The target was a carrier domain-containing protein from Streptomyces.

Target sequence: MTDHHTAPPEPTAPGRVRAVVTEEWSGALGLPRSPQLRGDEDFFEIGGNSMQAIVMLDRIGARLAVEPSVEALYLDGTLDALVEHCEDVVREEHRAGHVTGGRDTGPR

Starting nanobody (VHH), numbered sequentially rather than by an antibody scheme: QLQLVESGGGLVQAGGSMRLSCAASGSTFNDAIGWHRQAPGKQRELVAAIVADYSFYDDSVKGRFTISRDNTKNTVYLQMNSLKVEDTAVYYCARRRPGGGGKHYWGQGTQVTVSS

Modelled complex:
């Protein structure tokens, strides 16, 4: 009863992007995963360095099957901004795969 | 106090080259460092940045400008080739460092003027 798992690419459940990003953020900074994390605090402000940032983005990208932008993090390094960026990137990857996946002649 | 000092700006003819330097007090090894510019009447915009060994550029300068870092001198460079009049601006070095209060630290800026 598992043949349904070979169906179209896994859609991102609501809140999954935030959960993945928050987990990798906390791991990169050596913080316990906690509701005390503030979405408006900046990765670099709270002690993150450039190498930790790159490793964090690579791990997020692997888990979400996307490539988050180093430039986006440099410009606005808050947790909320990173989550929003990753949501946008996941949405674009899903749209591109959906459009390319043979829906050219269908209603869209 | 953390200090950034830009140098190397000036007047150059279109098609020419110029190298900007950003000297930082203290180590830059772990910093995210970038060059931004502000033309008269325009908003400050990113030109190039280096984060660890990863570099990125605005499309308008890609292929013409190169950012590099010399950690032994705590200095970041912006090599600017094939300069255009549109590159005329004040160029600011900015860094983001661990524990630095969450904001970019900015230098005073250095003027680059490209004449036709």
């Amino acid at each position: 009863m598992t043949d349904h798992h070979t169906a179209p690419p896994e859609p991102t459940a609501p809140g999954r992007v935030r959960a993945v990003v928050t987990e990798e953020w906390s791991g990169a900074l050596g913080l316990p995963r906690s509701p005390q994390l503030r979405g408006d605090e900046d990765f670099f402000e709270i002690g993150g360095n450039s190498m930790q940032a790159i490793v964090m983005l690579d791990r997020i990208g692997a888990r979400l099957a996307v490539e988050p932008s180093v430039e986006a993090l440099y410009l606005d390094g808050t947790l909320d901004a990173l989550v929003e960026h990753c949501e946008d990137v996941v949405r674009e990857e899903h749209r591109a795969g959906h459009v390319t996946g043979g829906r050219d002649t269908g209603p869209r | 106090q953390l200090q950034l000092v830009e140098s190397g700006g000036g007047l150059v003819q279109a098609g020419g080259s110029m190298r900007l330097s950003c000297a930082a007090s203290g180590s830059t090894f772990n910093d995210a460092i970038g060059w931004h510019r502000q033309a008269p009447g325009k908003q400050r915009e990113l030109v190039a940045a280096i984060v660890a060994d990863y570099s990125f550029y605005d499309d308008s300068v890609k292929g013409r400008f190169t950012i590099s870092r010399d950690n032994t001198k705590n200095t970041v460079y912006l090599q600017m080739n094939s300069l255009k009049v549109e590159d005329t601006a004040v160029y600011y070095c900015a860094r983001r460092r661990p524990g630095g209060g969450g904001k970019h630290y900015w230098g005073q800026g250095t003027q680059v003027t490209v004449s036709s």

Every structure and binding effect below was computed rather than measured, so treat each as a plausible guess.

## Arg96 to methionine

The CDR3 substitution p.Arg96Met gave a far poorer predicted binder than the starting design, which remained the baseline. Arg96 had formed a salt bridge with the target's Asp42, rested against Phe44 and Tyr74, and hydrogen-bonded to the Tyr74 backbone. Methionine offers a flexible, greasy chain but neither the charge nor the hydrogen-bond donors. That probably explains the loss, although the mutant could not be placed reliably on the target.

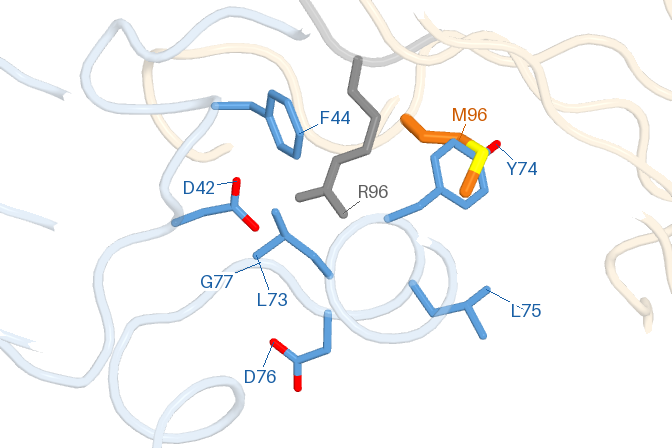
p.Arg96Met laid onto the baseline pose, with the old side chain in gray, the new one in orange and target residues, including Asp42, Phe44 and Tyr74, in blue. In every panel, a dashed line is a polar contact in that particular model; a bond that most other predictions lack is treated as absent in the text.

## Asp31 to isoleucine

In CDR1, p.Asp31Ile was predicted to be damaging and was dropped. Both residues hydrogen-bonded to the target's Ser50 through their backbone. Elsewhere, the binder's His104 gained contacts, while its Val51 and Phe56 lost touch with target Tyr74, and its Tyr54 with target Val70. A hydrophobic replacement for aspartate may have altered how the loops sat, but the local contact did not explain the result.

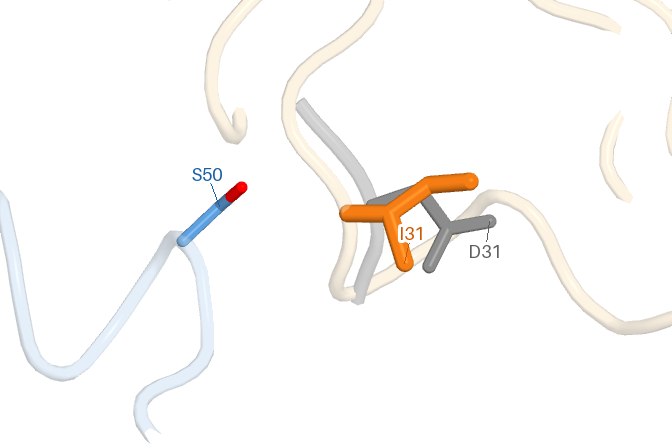
p.Asp31Ile beside the target's Ser50.

## Gly34 to glutamate

The p.Gly34Glu mutant was expected to be a much weaker binder, so glycine stayed. The backbone of this CDR1 residue had hydrogen-bonded to the target's Tyr74. No dependable arrangement emerged for the mutant, but a reasonable inference is that the tyrosine came too close to leave room for a long, charged side chain.

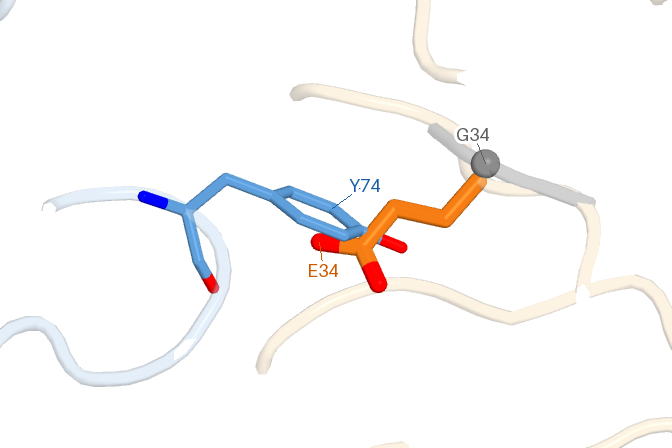
p.Gly34Glu laid onto the baseline pose, with the target's Tyr74.

## Asp31 to phenylalanine

Also in CDR1, p.Asp31Phe was predicted to destabilize the complex and was set aside. Aspartate had made a backbone hydrogen bond to the target's Ser50, and the mutant's placement was too uncertain to tell whether it survived. Together with the isoleucine result, this suggested that the loop prefers a small polar or acidic residue here to a bulky hydrophobic one.

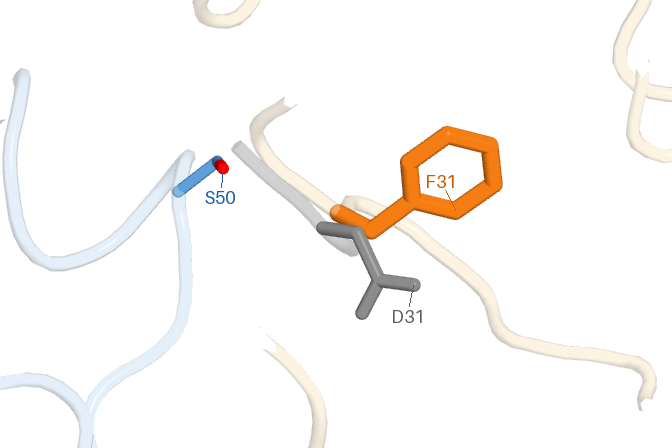
p.Asp31Phe superimposed on the baseline pose, near the target's Ser50.

## Asp53 to tryptophan

The CDR2 substitution p.Asp53Trp produced a better predicted binder and entered the baseline. Aspartate had made no consistent contact, whereas tryptophan lay against Met51 and Ile54 on a target helix. Its broad ring suits those hydrophobic side chains, and covering them apparently outweighed the loss of backbone hydrogen bonds from the binder's Asp31 and Ala32 to target Ser50.

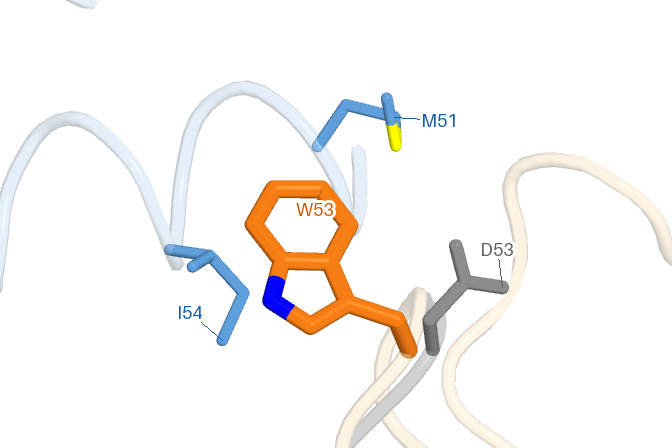
p.Asp53Trp with the target's Met51 and Ile54.

## Ala32 to isoleucine

Against this new baseline, p.Ala32Ile in CDR1 was predicted to be severely damaging and was not kept. Isoleucine touched the target's Phe44 and Tyr74, just as alanine had. However, Tyr74 lost its hydrogen bond to the binder's Gly34 and its packing with the binder's Ala49 and Val51. The larger, branched side chain seems to have wedged apart a close fit around the tyrosine.

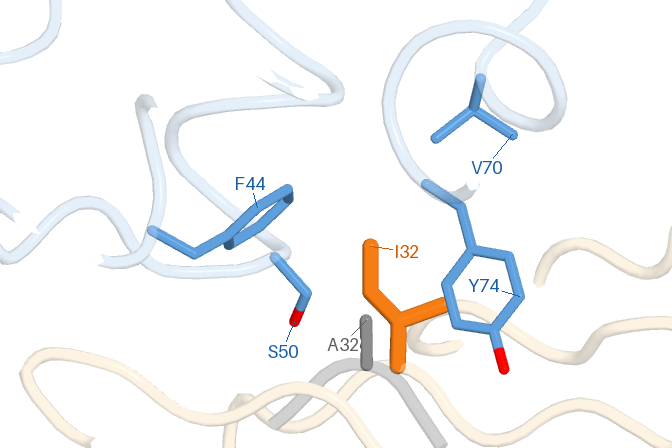
p.Ala32Ile among the target's Phe44, Ser50, Val70 and Tyr74.

## Phe56 to tyrosine

In CDR2, p.Phe56Tyr was predicted to stabilize the complex, and it joined Trp53 in the baseline. Phenylalanine had contacted the target's Val70, Glu71 and Tyr74. Tyrosine concentrated on Glu71, lying against it and adding a hydrogen bond, a natural pairing for a hydroxyl and a carboxylate. The binder's Tyr54 also gained a hydrogen bond to target Asp58. These polar gains may have more than offset the packing lost here, between binder Leu46 and target Glu71, and between binder Val51 and target Tyr74.

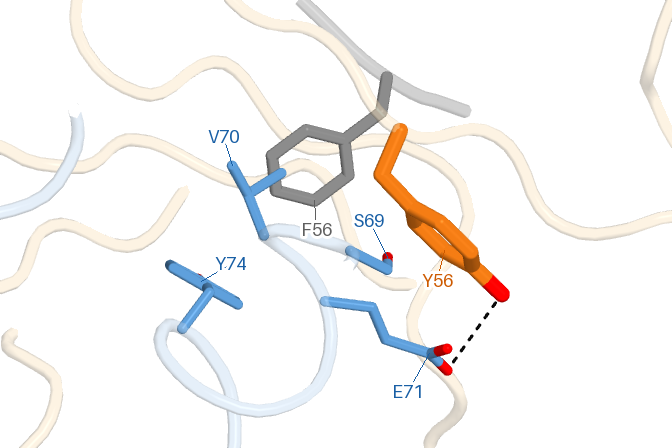
p.Phe56Tyr alongside the target's Ser69, Val70, Glu71 and Tyr74.

## Pro98 to isoleucine

With p.Pro98Ile in CDR3, the nanobody was expected to be a weaker binder, and the baseline stood. Proline had nestled against the target loop formed by Gly47, Gly48 and Asn49. Isoleucine kept Gly47 and Asn49 but missed Gly48. Because proline restricts its own backbone, replacing it may also have loosened a CDR3 shape that suited this loop.

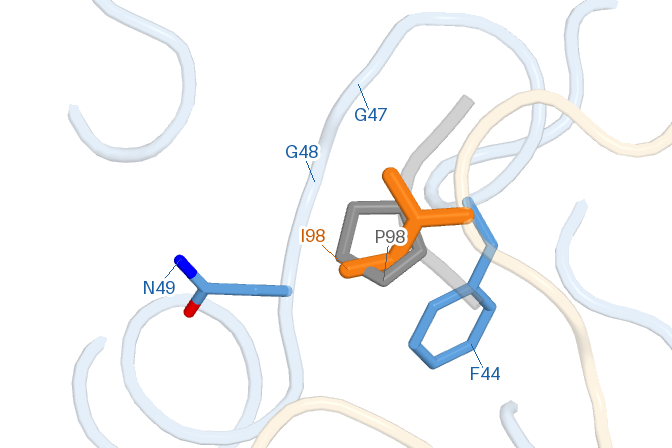
p.Pro98Ile with the target's Phe44, Gly47, Gly48 and Asn49.

## Val51 to tryptophan

The CDR2 mutant p.Val51Trp was a far poorer predicted binder and was discarded. Valine had sat among the target's Ser50, Ile54 and Val70, and tryptophan additionally reached Phe44, Ala53, Leu73 and Tyr74. Yet the binder's Ala49 parted from target Tyr74, and hydrogen bonds disappeared between binder Tyr54 and target Asp58 and between binder Arg96 and the target's Leu73 backbone. The ring probably overfilled the space, touching more of the target while disturbing its own neighbors.

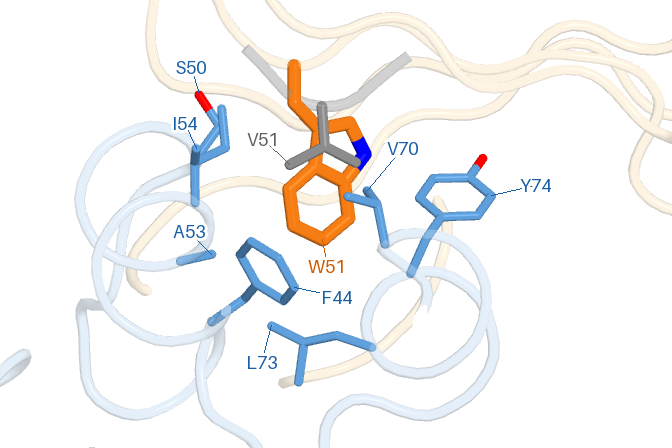
p.Val51Trp amid the target's Phe44, Ser50, Ala53, Ile54, Val70, Leu73 and Tyr74.

## Val51 to alanine

At the same position, p.Val51Ala was predicted to destabilize the complex greatly, so valine remained. Alanine lost the target's Ile54 and Val70 and only grazed Ser50. The nanobody shifted, bringing its Trp53 against target Ser50 while its Phe29 and Asn30 lost contacts with the target's Asn49 to Met51 stretch. Some hydrophobic bulk at binder position 51 appears necessary to seat the whole interface.

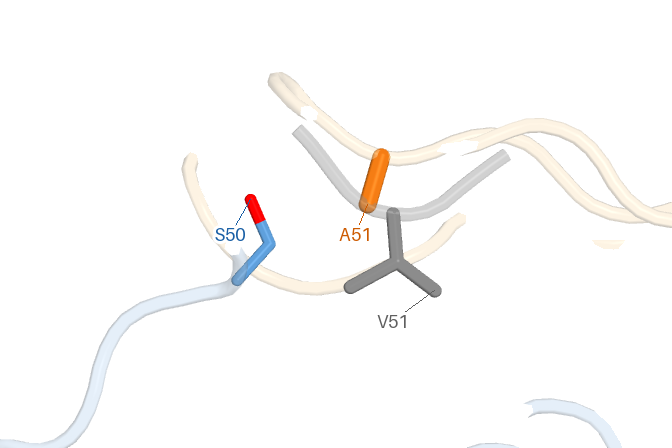
p.Val51Ala and the target's Ser50, with the previous binder laid onto the new pose.

## His104 to phenylalanine

The CDR3 substitution p.His104Phe was predicted to be advantageous and was carried forward with Trp53 and Tyr56. Both rings leaned on the target's Tyr74 and Leu75, but phenylalanine gave up histidine's hydrogen bond to the Tyr74 backbone. The bonds from binder Tyr54 to target Asp58 and from binder Arg96 to the target's Leu73 backbone also went. Presumably a nonpolar ring matched this hydrophobic patch well enough to cover those costs.

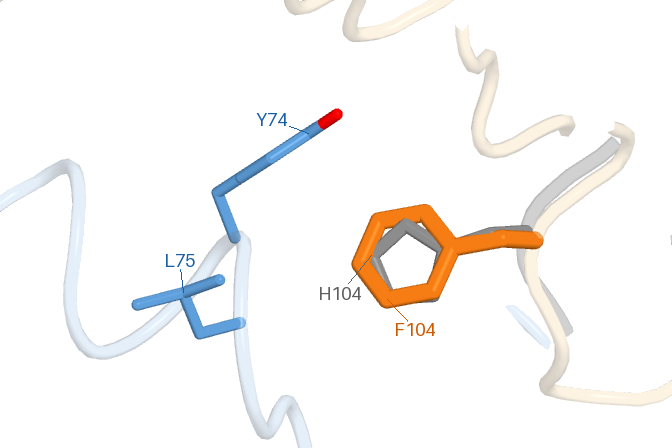
p.His104Phe next to the target's Tyr74 and Leu75.

## Gly102 to serine

Nearby in CDR3, p.Gly102Ser was predicted to be tolerated, with no clear change, and the baseline kept glycine. Glycine had only brushed the target's Asp42 and Glu45, and serine just skimmed Glu45. The position seems peripheral enough for a small polar side chain to make little difference.

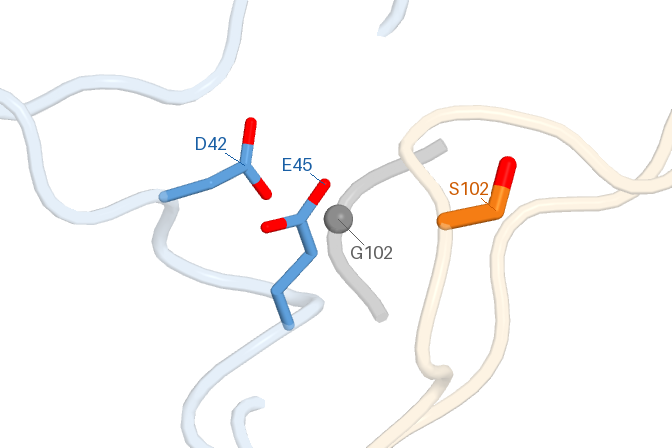
p.Gly102Ser near the target's Asp42 and Glu45.

## Tyr56 to lysine

The p.Tyr56Lys mutant was expected to be a much weaker binder and went no further. Tyrosine in this CDR2 position had rested on the target's Glu71. Lysine touched both Val70 and Glu71, but no salt bridge appeared despite the opposite charges. A rigid aromatic ring may fit this surface better than a flexible chain whose charge is costly to draw out of water.

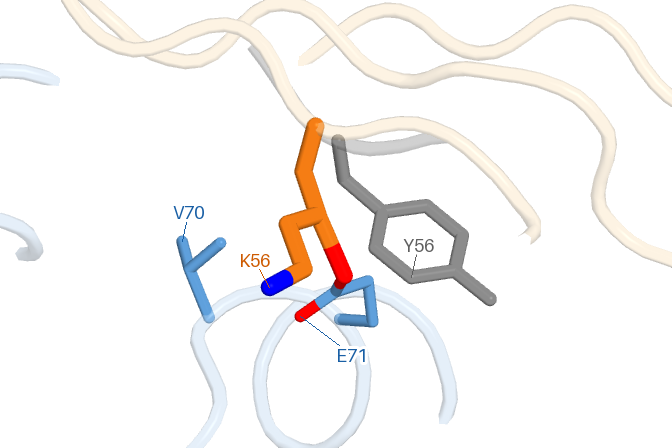
p.Tyr56Lys with the target's Val70 and Glu71.

## Val51 to leucine

In CDR2, p.Val51Leu left predicted binding about the same and was not adopted. Leucine preserved valine's contacts with the target's Ser50, Ile54 and Val70 and added Tyr74, while the binder's Pro98 lost touch with target Gly48 and Asn49. The site could apparently absorb a slightly larger aliphatic side chain, with gains and losses roughly canceling.

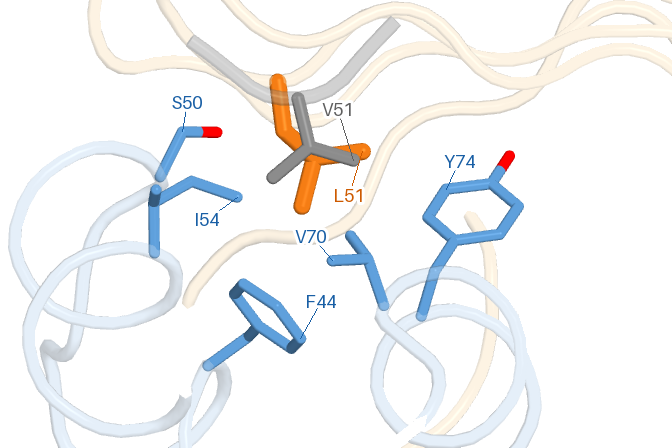
p.Val51Leu among the target's Phe44, Ser50, Ile54, Val70 and Tyr74.

## Ala94 to phenylalanine

At the base of CDR3, p.Ala94Phe was predicted to be highly damaging, leaving the baseline unchanged. Alanine had made only glancing contact with the target's Tyr74, and the mutant had no trustworthy binding geometry. A phenyl ring may have crowded that tyrosine or the binder residues around it, since a light contact need not mean there is space to fill.

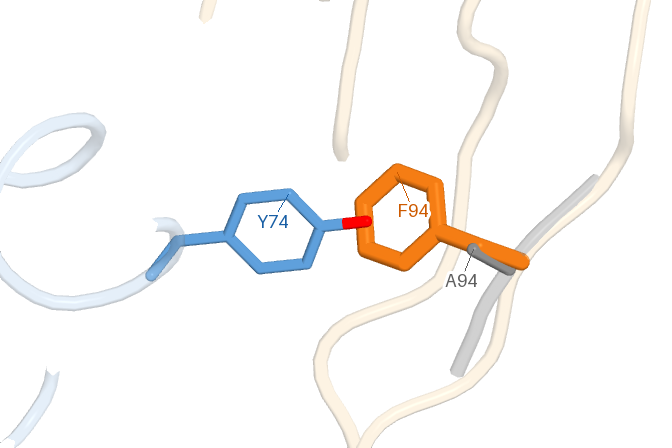
p.Ala94Phe overlaid on the baseline pose, with the target's Tyr74.

## Val51 to histidine

The substitution p.Val51His yielded a far poorer predicted binder and was rejected. Valine had fitted against the target's Ser50, Ile54 and Val70, whereas the mutant complex was too uncertain to interpret. A flat, polar ring is plausibly a poor match for this largely hydrophobic spot. Alongside alanine, leucine and tryptophan, it pointed to a need for both moderate size and aliphatic character.

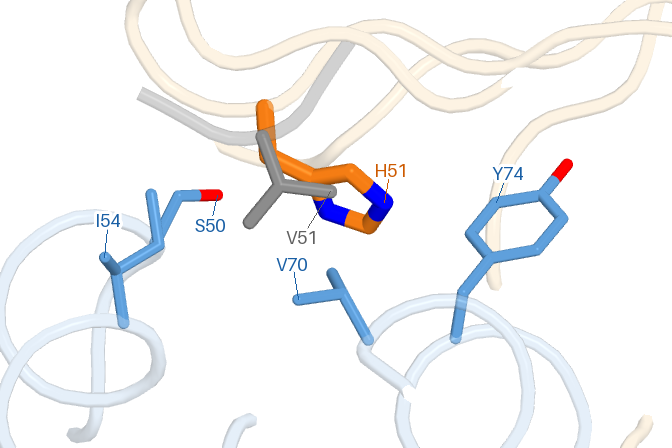
p.Val51His with the target's Ser50, Ile54, Val70 and Tyr74.

## Pro98 to tyrosine

In CDR3, p.Pro98Tyr was predicted to destabilize the complex, so proline stayed. Tyrosine retained the contacts with the target's Gly47, Gly48 and Asn49, and the binder's Leu46 gained one with target Glu71. The contacts therefore did not explain the decline. As with isoleucine, the cost may have come from losing proline's hold on the loop's shape.

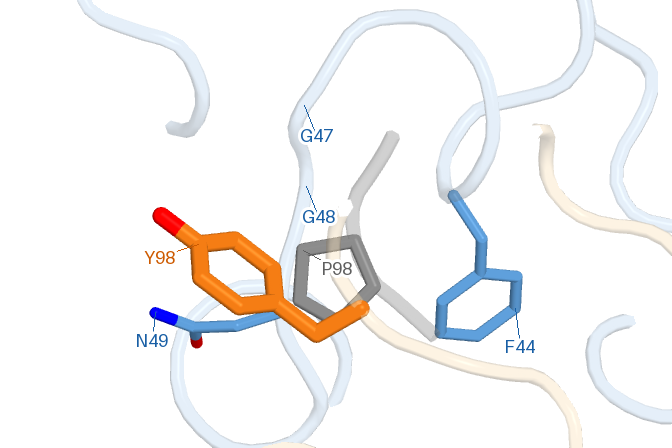
p.Pro98Tyr beside the target's Phe44, Gly47, Gly48 and Asn49.

## Tyr54 to leucine

The CDR2 mutant p.Tyr54Leu was expected to be a weaker binder and was passed over. The binder's tyrosine had spanned the target's Ile54 and Val70, but leucine reached only Ile54. New hydrogen bonds from the binder's Phe29 backbone to target Ser50 and from its Tyr56 to target Glu71 did not compensate. The longer aromatic side chain probably bridged the two helices better.

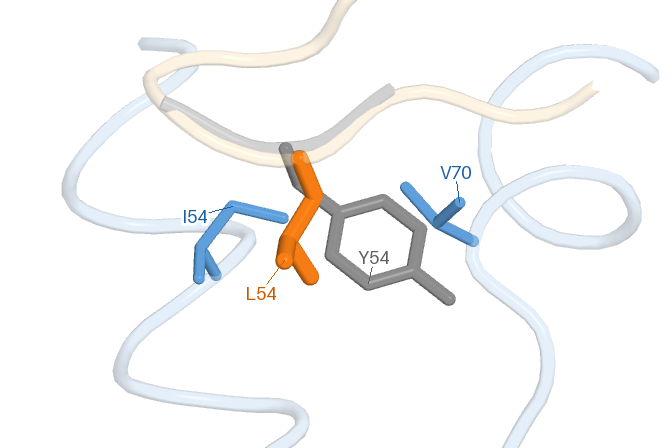
p.Tyr54Leu with the target's Ile54 and Val70.

## Ala52 to valine

Also in CDR2, p.Ala52Val was predicted to be damaging and was not retained. Alanine had lain against the target's Ser50 and Met51, and valine kept both while adding Ile54. No lost contact accounted for the outcome, though a branched side chain may have sat less comfortably so close to the helix.

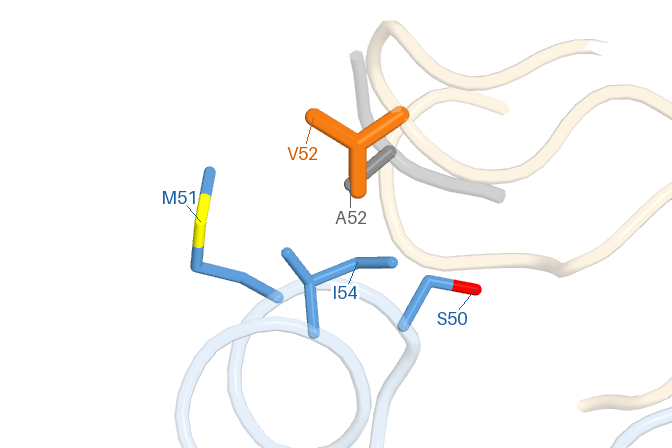
p.Ala52Val alongside the target's Ser50, Met51 and Ile54.

## The resulting nanobody

The best design overall carried p.Asp53Trp/p.Phe56Tyr/p.His104Phe. It was a far better predicted binder than the starting nanobody, and its interface was modeled with confidence.

Final sequence: QLQLVESGGGLVQAGGSMRLSCAASGSTFNDAIGWHRQAPGKQRELVAAIVAWYSYYDDSVKGRFTISRDNTKNTVYLQMNSLKVEDTAVYYCARRRPGGGGKFYWGQGTQVTVSS

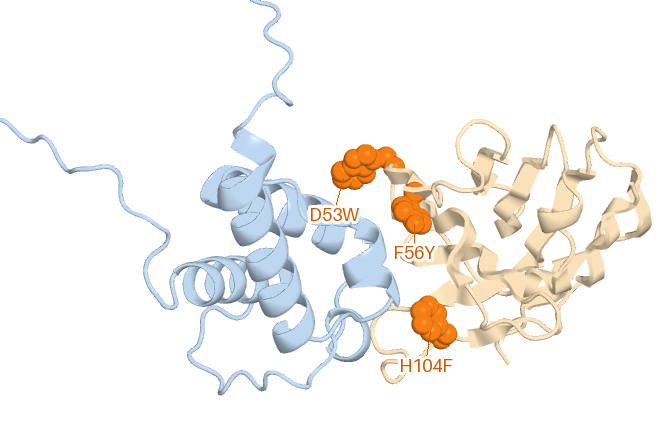
The whole final complex, with the target in pale blue, the binder in pale orange and the side chains that differ from the start as orange spheres.

## What this target wants

The predictions favored a close fit around the target's Tyr74. The binder's Gly34 backbone and framework His36 hydrogen-bonded to it, while Ala32, Leu46 and Phe104 supplied nonpolar surroundings, with phenylalanine preferred to histidine at 104. The binder's Arg96 tied this site to target Phe44 and Asp42, apparently needing its charged tip as well as its length.

Along the target's Ser50, Met51, Ile54, Val70 and Glu71, the models preferred a carefully sized CDR2: valine or leucine at 51, alanine at 52, tryptophan at 53, and tyrosines at 54 and 56. Loop backbones contributed too, with binder Asn30, Asp31 and Ala32 hydrogen-bonding to target Ser50, and binder Gly99 to target Phe44. Proline was the favored residue at binder position 98, against the target's glycine-rich loop.

In the binder, the predictions argued against bulk at 32, 34 and 94, branching at 52, large hydrophobic residues at 31, methionine at 96, and giving up the rings at 54 and 56. At 51, they disfavored tiny, oversized and polar side chains alike. Extra contacts alone did not ensure better predicted binding, which tended to come from matching the local chemistry while preserving the fit around the target's Tyr74.